A two-helix minibinder against an HU family DNA-binding protein

A phenylalanine on a strand of the target, an HU family DNA-binding protein from Eubacteriales, stands out among the aliphatic side chains of the binding site. The binder is a 64-residue miniprotein with two helices. Every structure and outcome described here comes from computation, and none has been measured at the bench.

Target sequence: MTKTELIKATAAKAEKTIKETGEIVTALQEVIMETLKAGEDVRVPGFGSLEVKDVAGRKGRNPLTGEDLMIKPHKTVRAKLAKAVKDAAR

Starting binder: SEESESTTLEIAKAQATAFTVIIIAVELKKRGGLSKEVVRSVLKTAVEIIEEADKAAEEIEKEE

Structure prediction before any mutation:
């Protein structure tokens, strides 16, 4: 089932238009993304969390060429899913 | 750095999308909007996406 199909089903259940529903779902995605870009975790009790981690810069080496590289400090996102979600997915 | 940032952004986008899908599917199940079988299928796919994205993020932490 695609995002579009989920939006249609959600609209039917909420008795709203597909357009109204799609705007809300898109806004939710954008808020989640903007929160992560700002370096803040997203925590939704009962569903899980997306956690921003800072990764320190370090010296590395290309194992094929032997060239030194500098890996700049950056951010990654790690996900933790609630047990209830994982159970429902089995 | 620009490539590393772009890859991290794509991982975060995939996680945000999959997380949104999980929230919607669970709520629809509670309200009878989707069958148990459809919900299970959707959640399985979304969980796999999140876990693959988390693995990719972990590898970036090690290599980049």
């Amino acid at each position: 089932m695609t995002k579009t199909e989920l939006i249609k089903a959600t609209a039917a259940k909420a008795e709203k238009t597909i357009k109204e529903t799609g705007e809300i779902v898109t806004a939710l995605q954008e808020v989640i993304m903007e929160t992560l870009k700002a370096g803040e975790d997203v925590r939704v009790p009962g569903f899980g969390s997306l956690e921003v981690k800072d990764v320190a810069g370090r010296k590395g080496r290309n194992p094929l060429t032997g060239e030194d590289l500098m890996i700049k400090p950056h951010k990654t996102v790690r996900a933790k899913l609630a047990k209830a979600v994982k159970d429902a997915a089995r | 750095s620009e490539e590393s940032e772009s890859t991290t952004l794509e991982i975060a986008k995939a996680q945000a999308t999959a997380f949104t899908v999980i929230i919607i599917a669970v709520e629809l199940k509670k309200r009878g909007g989707l069958s148990k079988e459809v919900v299970r299928s959707v959640l399985k796919t979304a969980v796999e996406i999140i876990e693959e994205a988390d693995k990719a993020a972990e590898e970036i932490e090690k290599e980049e």

The binder's first helix sets F19, I23 and V26 against that phenylalanine, F47, while its second helix runs past target R78, L81 and A89. Each design is made from the current lead, initially this starting binder, and compared with it.

The first design combines I24L, D54R and K62I, and computed binding goes down sharply. In the lead, binder I24 rests on target L6 and V25, D54 pairs with target R78, and K62 has no steady partner. The variant cannot be placed reliably. An arginine facing R78 may be repelled, though its effect is not isolated.

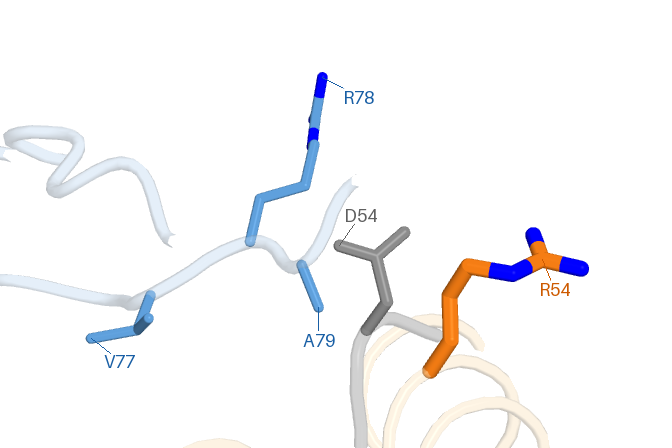
D54R beside target V77, R78 and A79, with the old side chain gray, the new one orange and target residues blue. Only one of the repeated predictions is pictured each time, with dashes for its possible hydrogen bonds; only those that persist from model to model count as bonds in the text.

With L9F, I24V and L28R, all in the first helix, predicted affinity is lower. The original side chains meet target M33, L6 and V25, and A9, T10 and K13, respectively. No dependable bound structure emerges, but bringing an arginine up to target K13 is plausibly unfavorable.

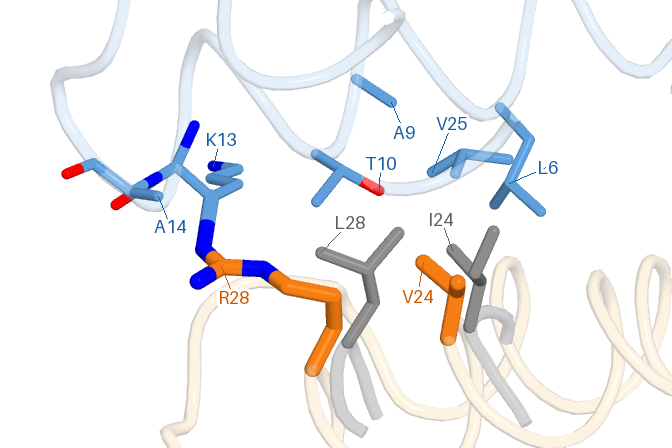
L28R and I24V near target L6, A9, T10, K13 and V25.

The next design carries T8R, V26I and E64Q, and the modelled interface improves. Binder position 8 moves from target T76 to H74, which also gains a hydrogen bond from binder E61. The larger I26 keeps target F47 and reaches V85, perhaps filling the hydrophobic site better, while Q64 makes no lasting contact. All three mutations are carried forward.

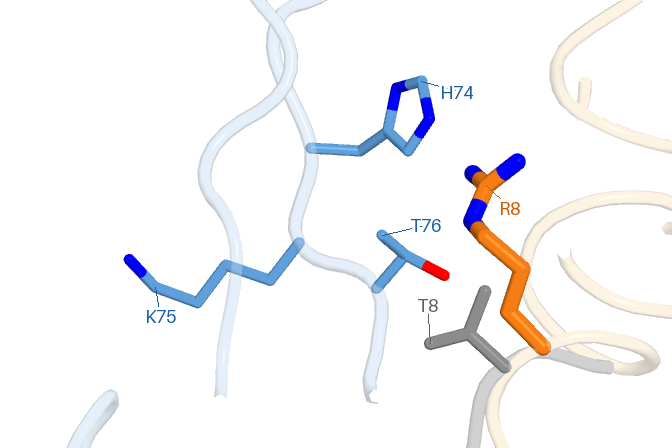
T8R beside target H74, K75 and T76.

Adding R31S and V42I is predicted to improve binding, and this design becomes the current lead. Local contacts do not explain why: binder position 31 gives up target K13, and position 42 gives up target M1. Elsewhere, binder R8 gains a hydrogen bond to target H74, and binder I50 reaches target A79.

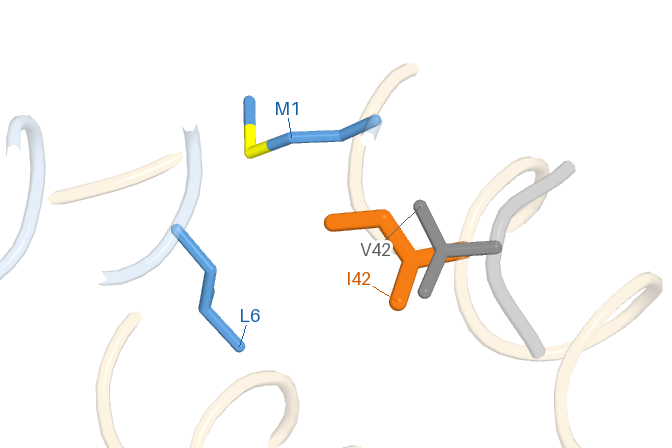
V42I near target M1 and L6.

Together, L9G, I22L and Q64L are expected to reduce affinity greatly. In the lead, L9 only grazes target M33 and K37, I22 meets target V85, and Q64 lies against target I71. The variant's placement is uncertain. Glycine may weaken the first helix, and leucine may fit less well against V85.

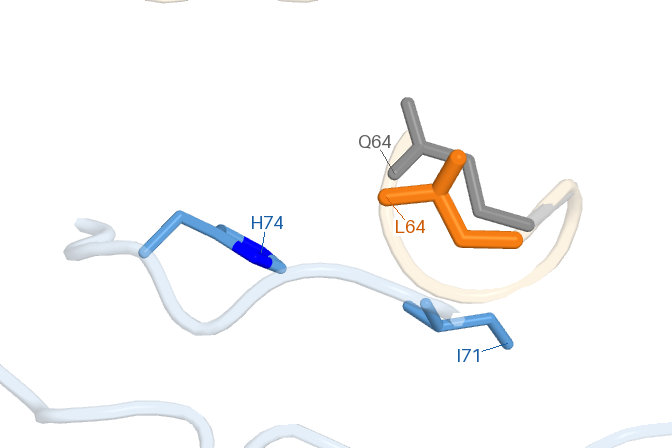
Q64L near target I71 and H74.

Under Q15L and the reversion I42V, the modelled interface deteriorates markedly. Leucine still touches target V77 but cannot make glutamine's hydrogen bond to its backbone, a likely cost. Binder F19 also loses target F47, while position 42 has no steady partner either way.

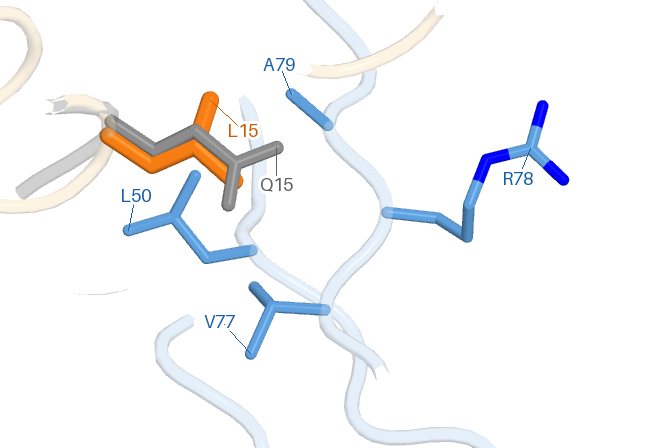
Q15L among target L50, V77, R78 and A79.

Pairing R8Y with E58I is predicted to impair binding. The tyrosine leaves target H74 for K75, T76 and V77 and hydrogen-bonds to the backbone of target L36. Binder position 58 merely brushes target R78 in both versions. The new contacts apparently do not repay the losses, which include the hydrogen bonds from binder R8 and E61 to H74.

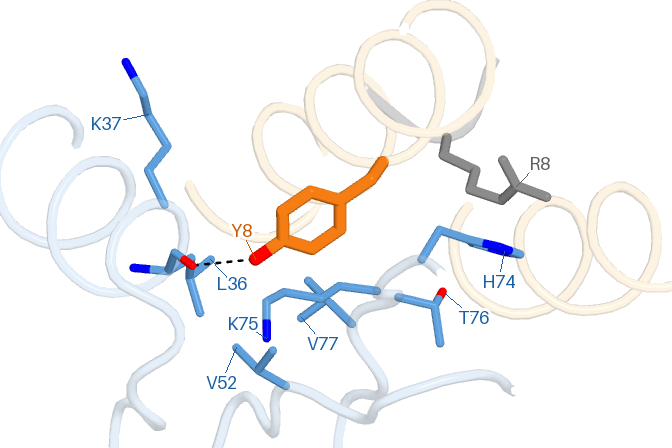
R8Y beside target L36, H74, K75, T76 and V77.

For L34F and E61R, predicted affinity is much lower, and the complex is too uncertain to inspect. In the lead, L34 sits in the binder's loop without a stable contact, whereas E61 hydrogen-bonds to target H74 and touches T76. Reversing its charge beside this basic stretch of the target is a plausible liability.

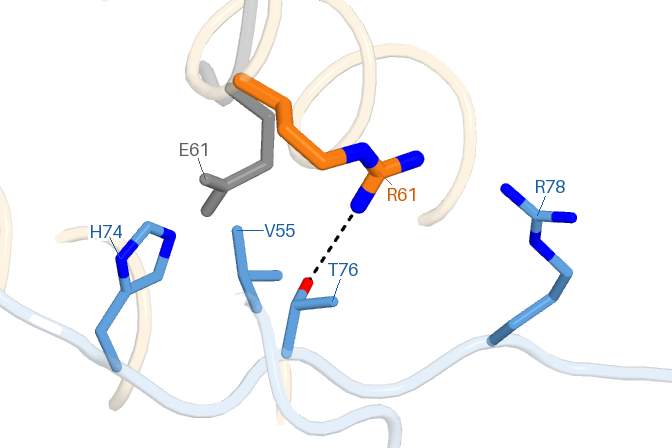
E61R near target V55, H74, T76 and R78.

With V21I, S31R and D54N, computed binding goes up. Binder I21 stays on target L6, and the restored R31 regains a backbone hydrogen bond with target K13. N54 keeps aspartate's bond to the backbone of target A79, while the salt bridge to target R78 passes to binder E58, suggesting that position 54 needs no charge. Binder T17 also bonds to target Q29, and binder I22 reaches target L81. This design becomes the current lead.

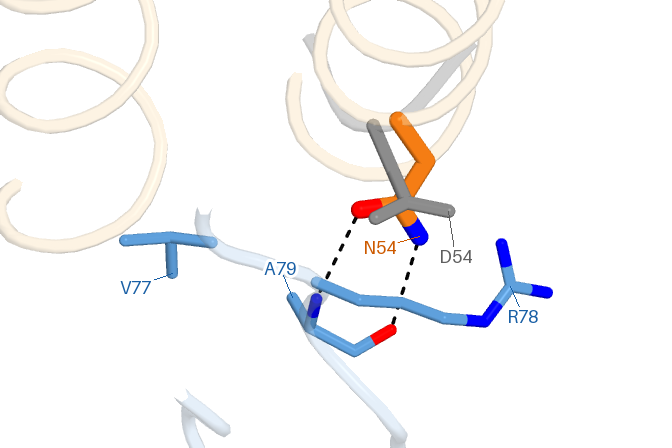
D54N beside target V77, R78 and A79.

Introducing R8M, K13A and E27L makes the modelled interface deteriorate severely. Binder A13 and L27 retain their predecessors' partners, target M33 and F47, but M8 trades target H74 for K75. Binder E61 loses its bond to H74 too and replaces E58 at target R78, so a disrupted polar network may be responsible.

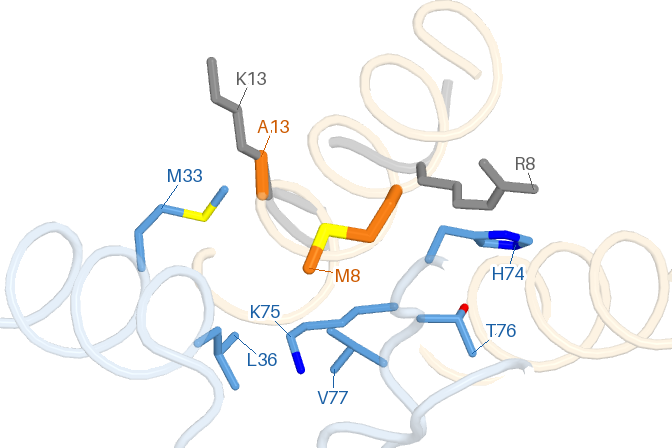
R8M and K13A near target M33, H74 and K75.

A design with K13Y, L34N and E58R is predicted to impair binding heavily and has no trustworthy bound arrangement. In the lead, binder K13 lies on target M33, L34 skims target L6 and A9, and E58 pairs with target R78. Arginine at 58 would presumably turn that attraction into repulsion.

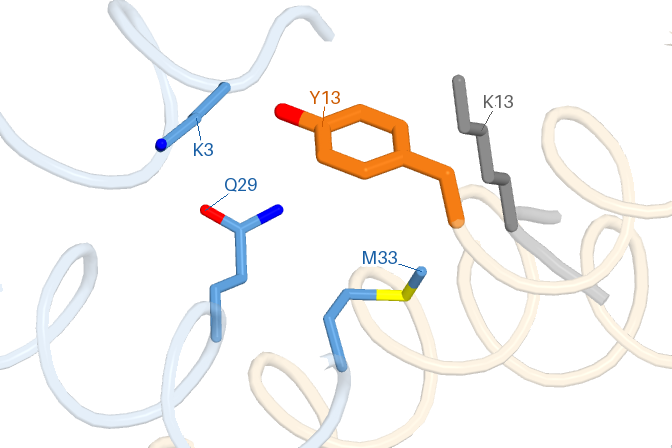
Binder K13Y near target K3, Q29 and M33.

After A12G, G33E and E61A, computed binding goes down steeply. Glycine keeps only a trace of the contact with target M33, and binder E33 stays peripheral. A61 cannot replace glutamate's hydrogen bond to target H74, and binder R8 loses its own. Binder F19 and E27 also part from target F47, suggesting a wider loosening.

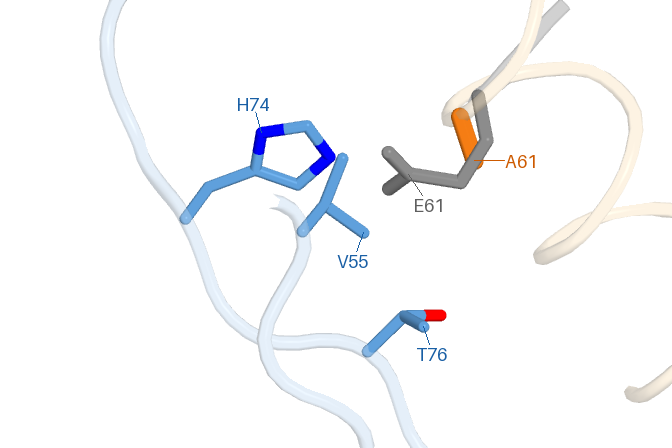
E61A near target V55, H74 and T76.

The combination of L28A and Q64F is expected to reduce affinity. Binder F64 keeps a backbone hydrogen bond with target R58 and touches target L69 as well as I71. Binder A28, however, loses target A9 and scarcely reaches T10, a loss that may outweigh the gain at the tail.

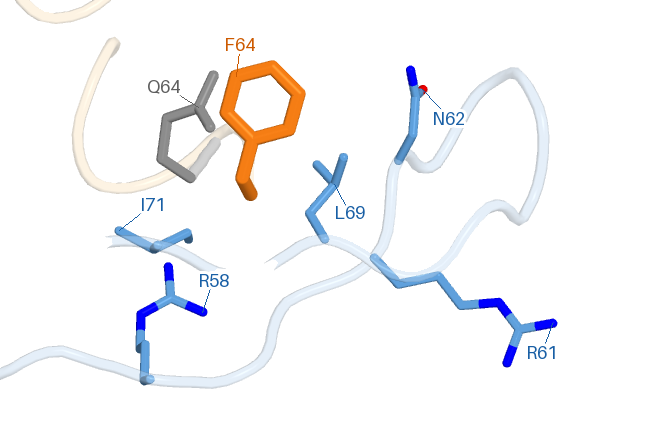
Q64F near target R58, L69 and I71.

With Q15L, R31L and I50V, the modelled interface deteriorates. Binder L31 preserves the backbone bond with target K13, but L15 again forfeits the hydrogen bond to target V77, and the shorter V50 holds target L81 without A79. The binder's hydrogen bond from R8 and salt bridge from E58 also disappear, pointing to a poorer fit along the target strand.

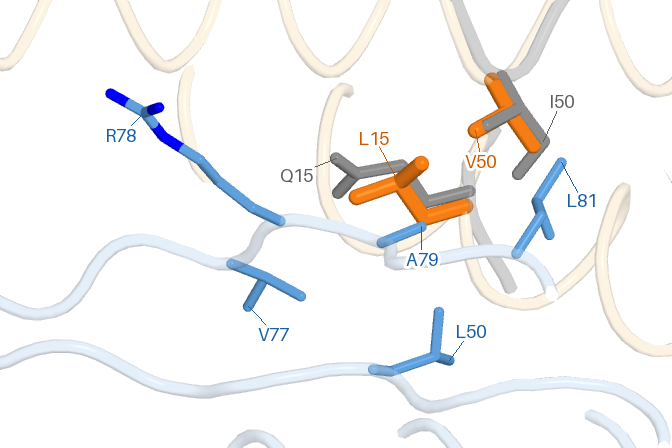
Q15L and I50V among target V77, R78, A79 and L81.

Mutations I22L and A57V leave predicted affinity far lower. Binder V57 settles against target T76, while L22 keeps target V85 but loses L81, and binder F19 and E27 lose target F47. Both designs containing I22L fare badly, hinting that side-chain branching matters here, although neither tests it alone.

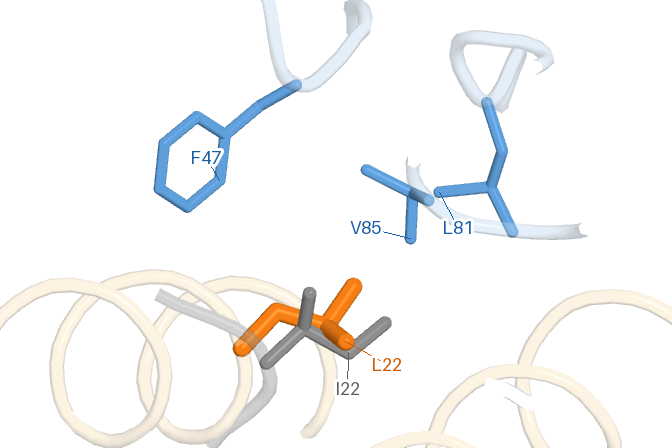
I22L among target F47, L81 and V85.

When R40W, N54W and E58Q enter the second helix, computed binding goes down a long way, with no reliable placement. The replaced residues bond to the backbones of target R90 and A79 and form the salt bridge to target R78, respectively. Two bulky rings and a neutral amide probably cannot reproduce those links.

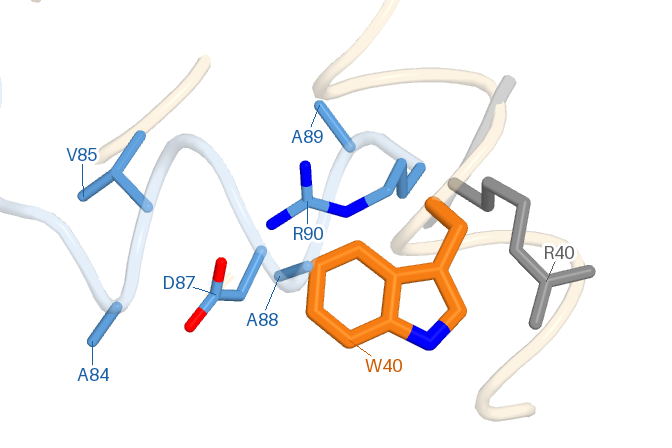
R40W, laid onto the earlier design's pose, near target A88, A89 and R90.

The set Q15K, E61D and K62R is expected to reduce affinity substantially. Hydrogen bonds offer little explanation: binder K15 and D61 keep those to target V77 and H74, and R62 adds a backbone bond with target R58. Lysine now touches target A79 while binder I50 and N54 lose their packing there, so it may crowd them.

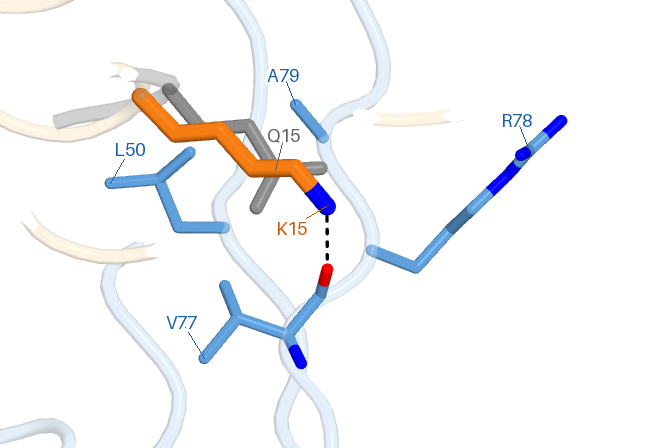
Q15K beside target L50, V77, R78 and A79.

With E5R and G32R, predicted affinity is essentially unchanged, and the current lead stays. The original residues only skirt target H74 and K13, and neither arginine finds a steady partner, consistent with positions outside the main interface.

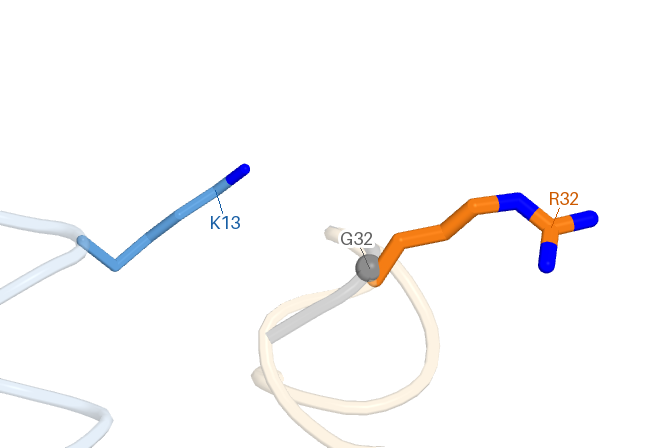
G32R near target K13.

The best design overall carries T8R, V21I, V26I, V42I, D54N and E64Q. Its interface is modelled with confidence, and its predicted binding is far better than that of the starting binder.

Final binder: SEESESTRLEIAKAQATAFTIIIIAIELKKRGGLSKEVVRSILKTAVEIIEEANKAAEEIEKEQ

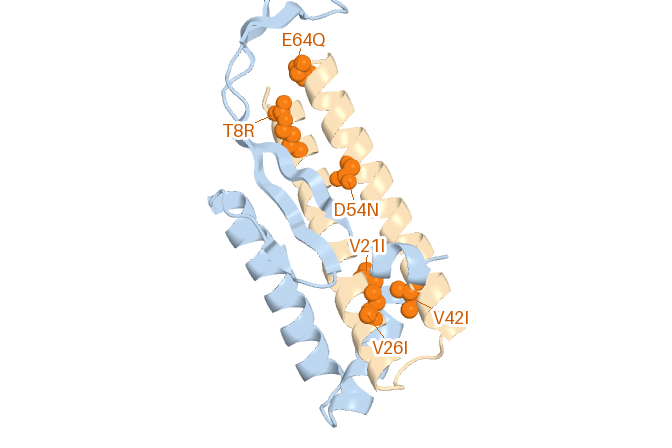
The final complex, with the target pale blue, the binder pale orange and side chains that differ from the start as orange spheres.

The predictions favor a binder with a hydrophobic first helix, in which F19, I22, I23 and I26 cover the patch around target F47, L81 and V85. Binder I21, I24 and L28 extend that surface over target L6, A9, T10 and V25, and I50 joins from the second helix. Along the target strand, they favor specific polar partners: binder Q15 and N54 offer amides to the backbone of target V77 and A79, binder R8 and E61 engage target H74, and binder E58 pairs with target R78. Farther away, binder R40 bonds to the backbone of target R90.

Because mutations come in groups, single-position lessons remain inferences. The predictions argue against arginine at binder positions 54, 58 or 61, swapping out the isoleucines at 22 and 24, trimming L28, and replacing Q15 or E61, even with side chains that can still hydrogen-bond.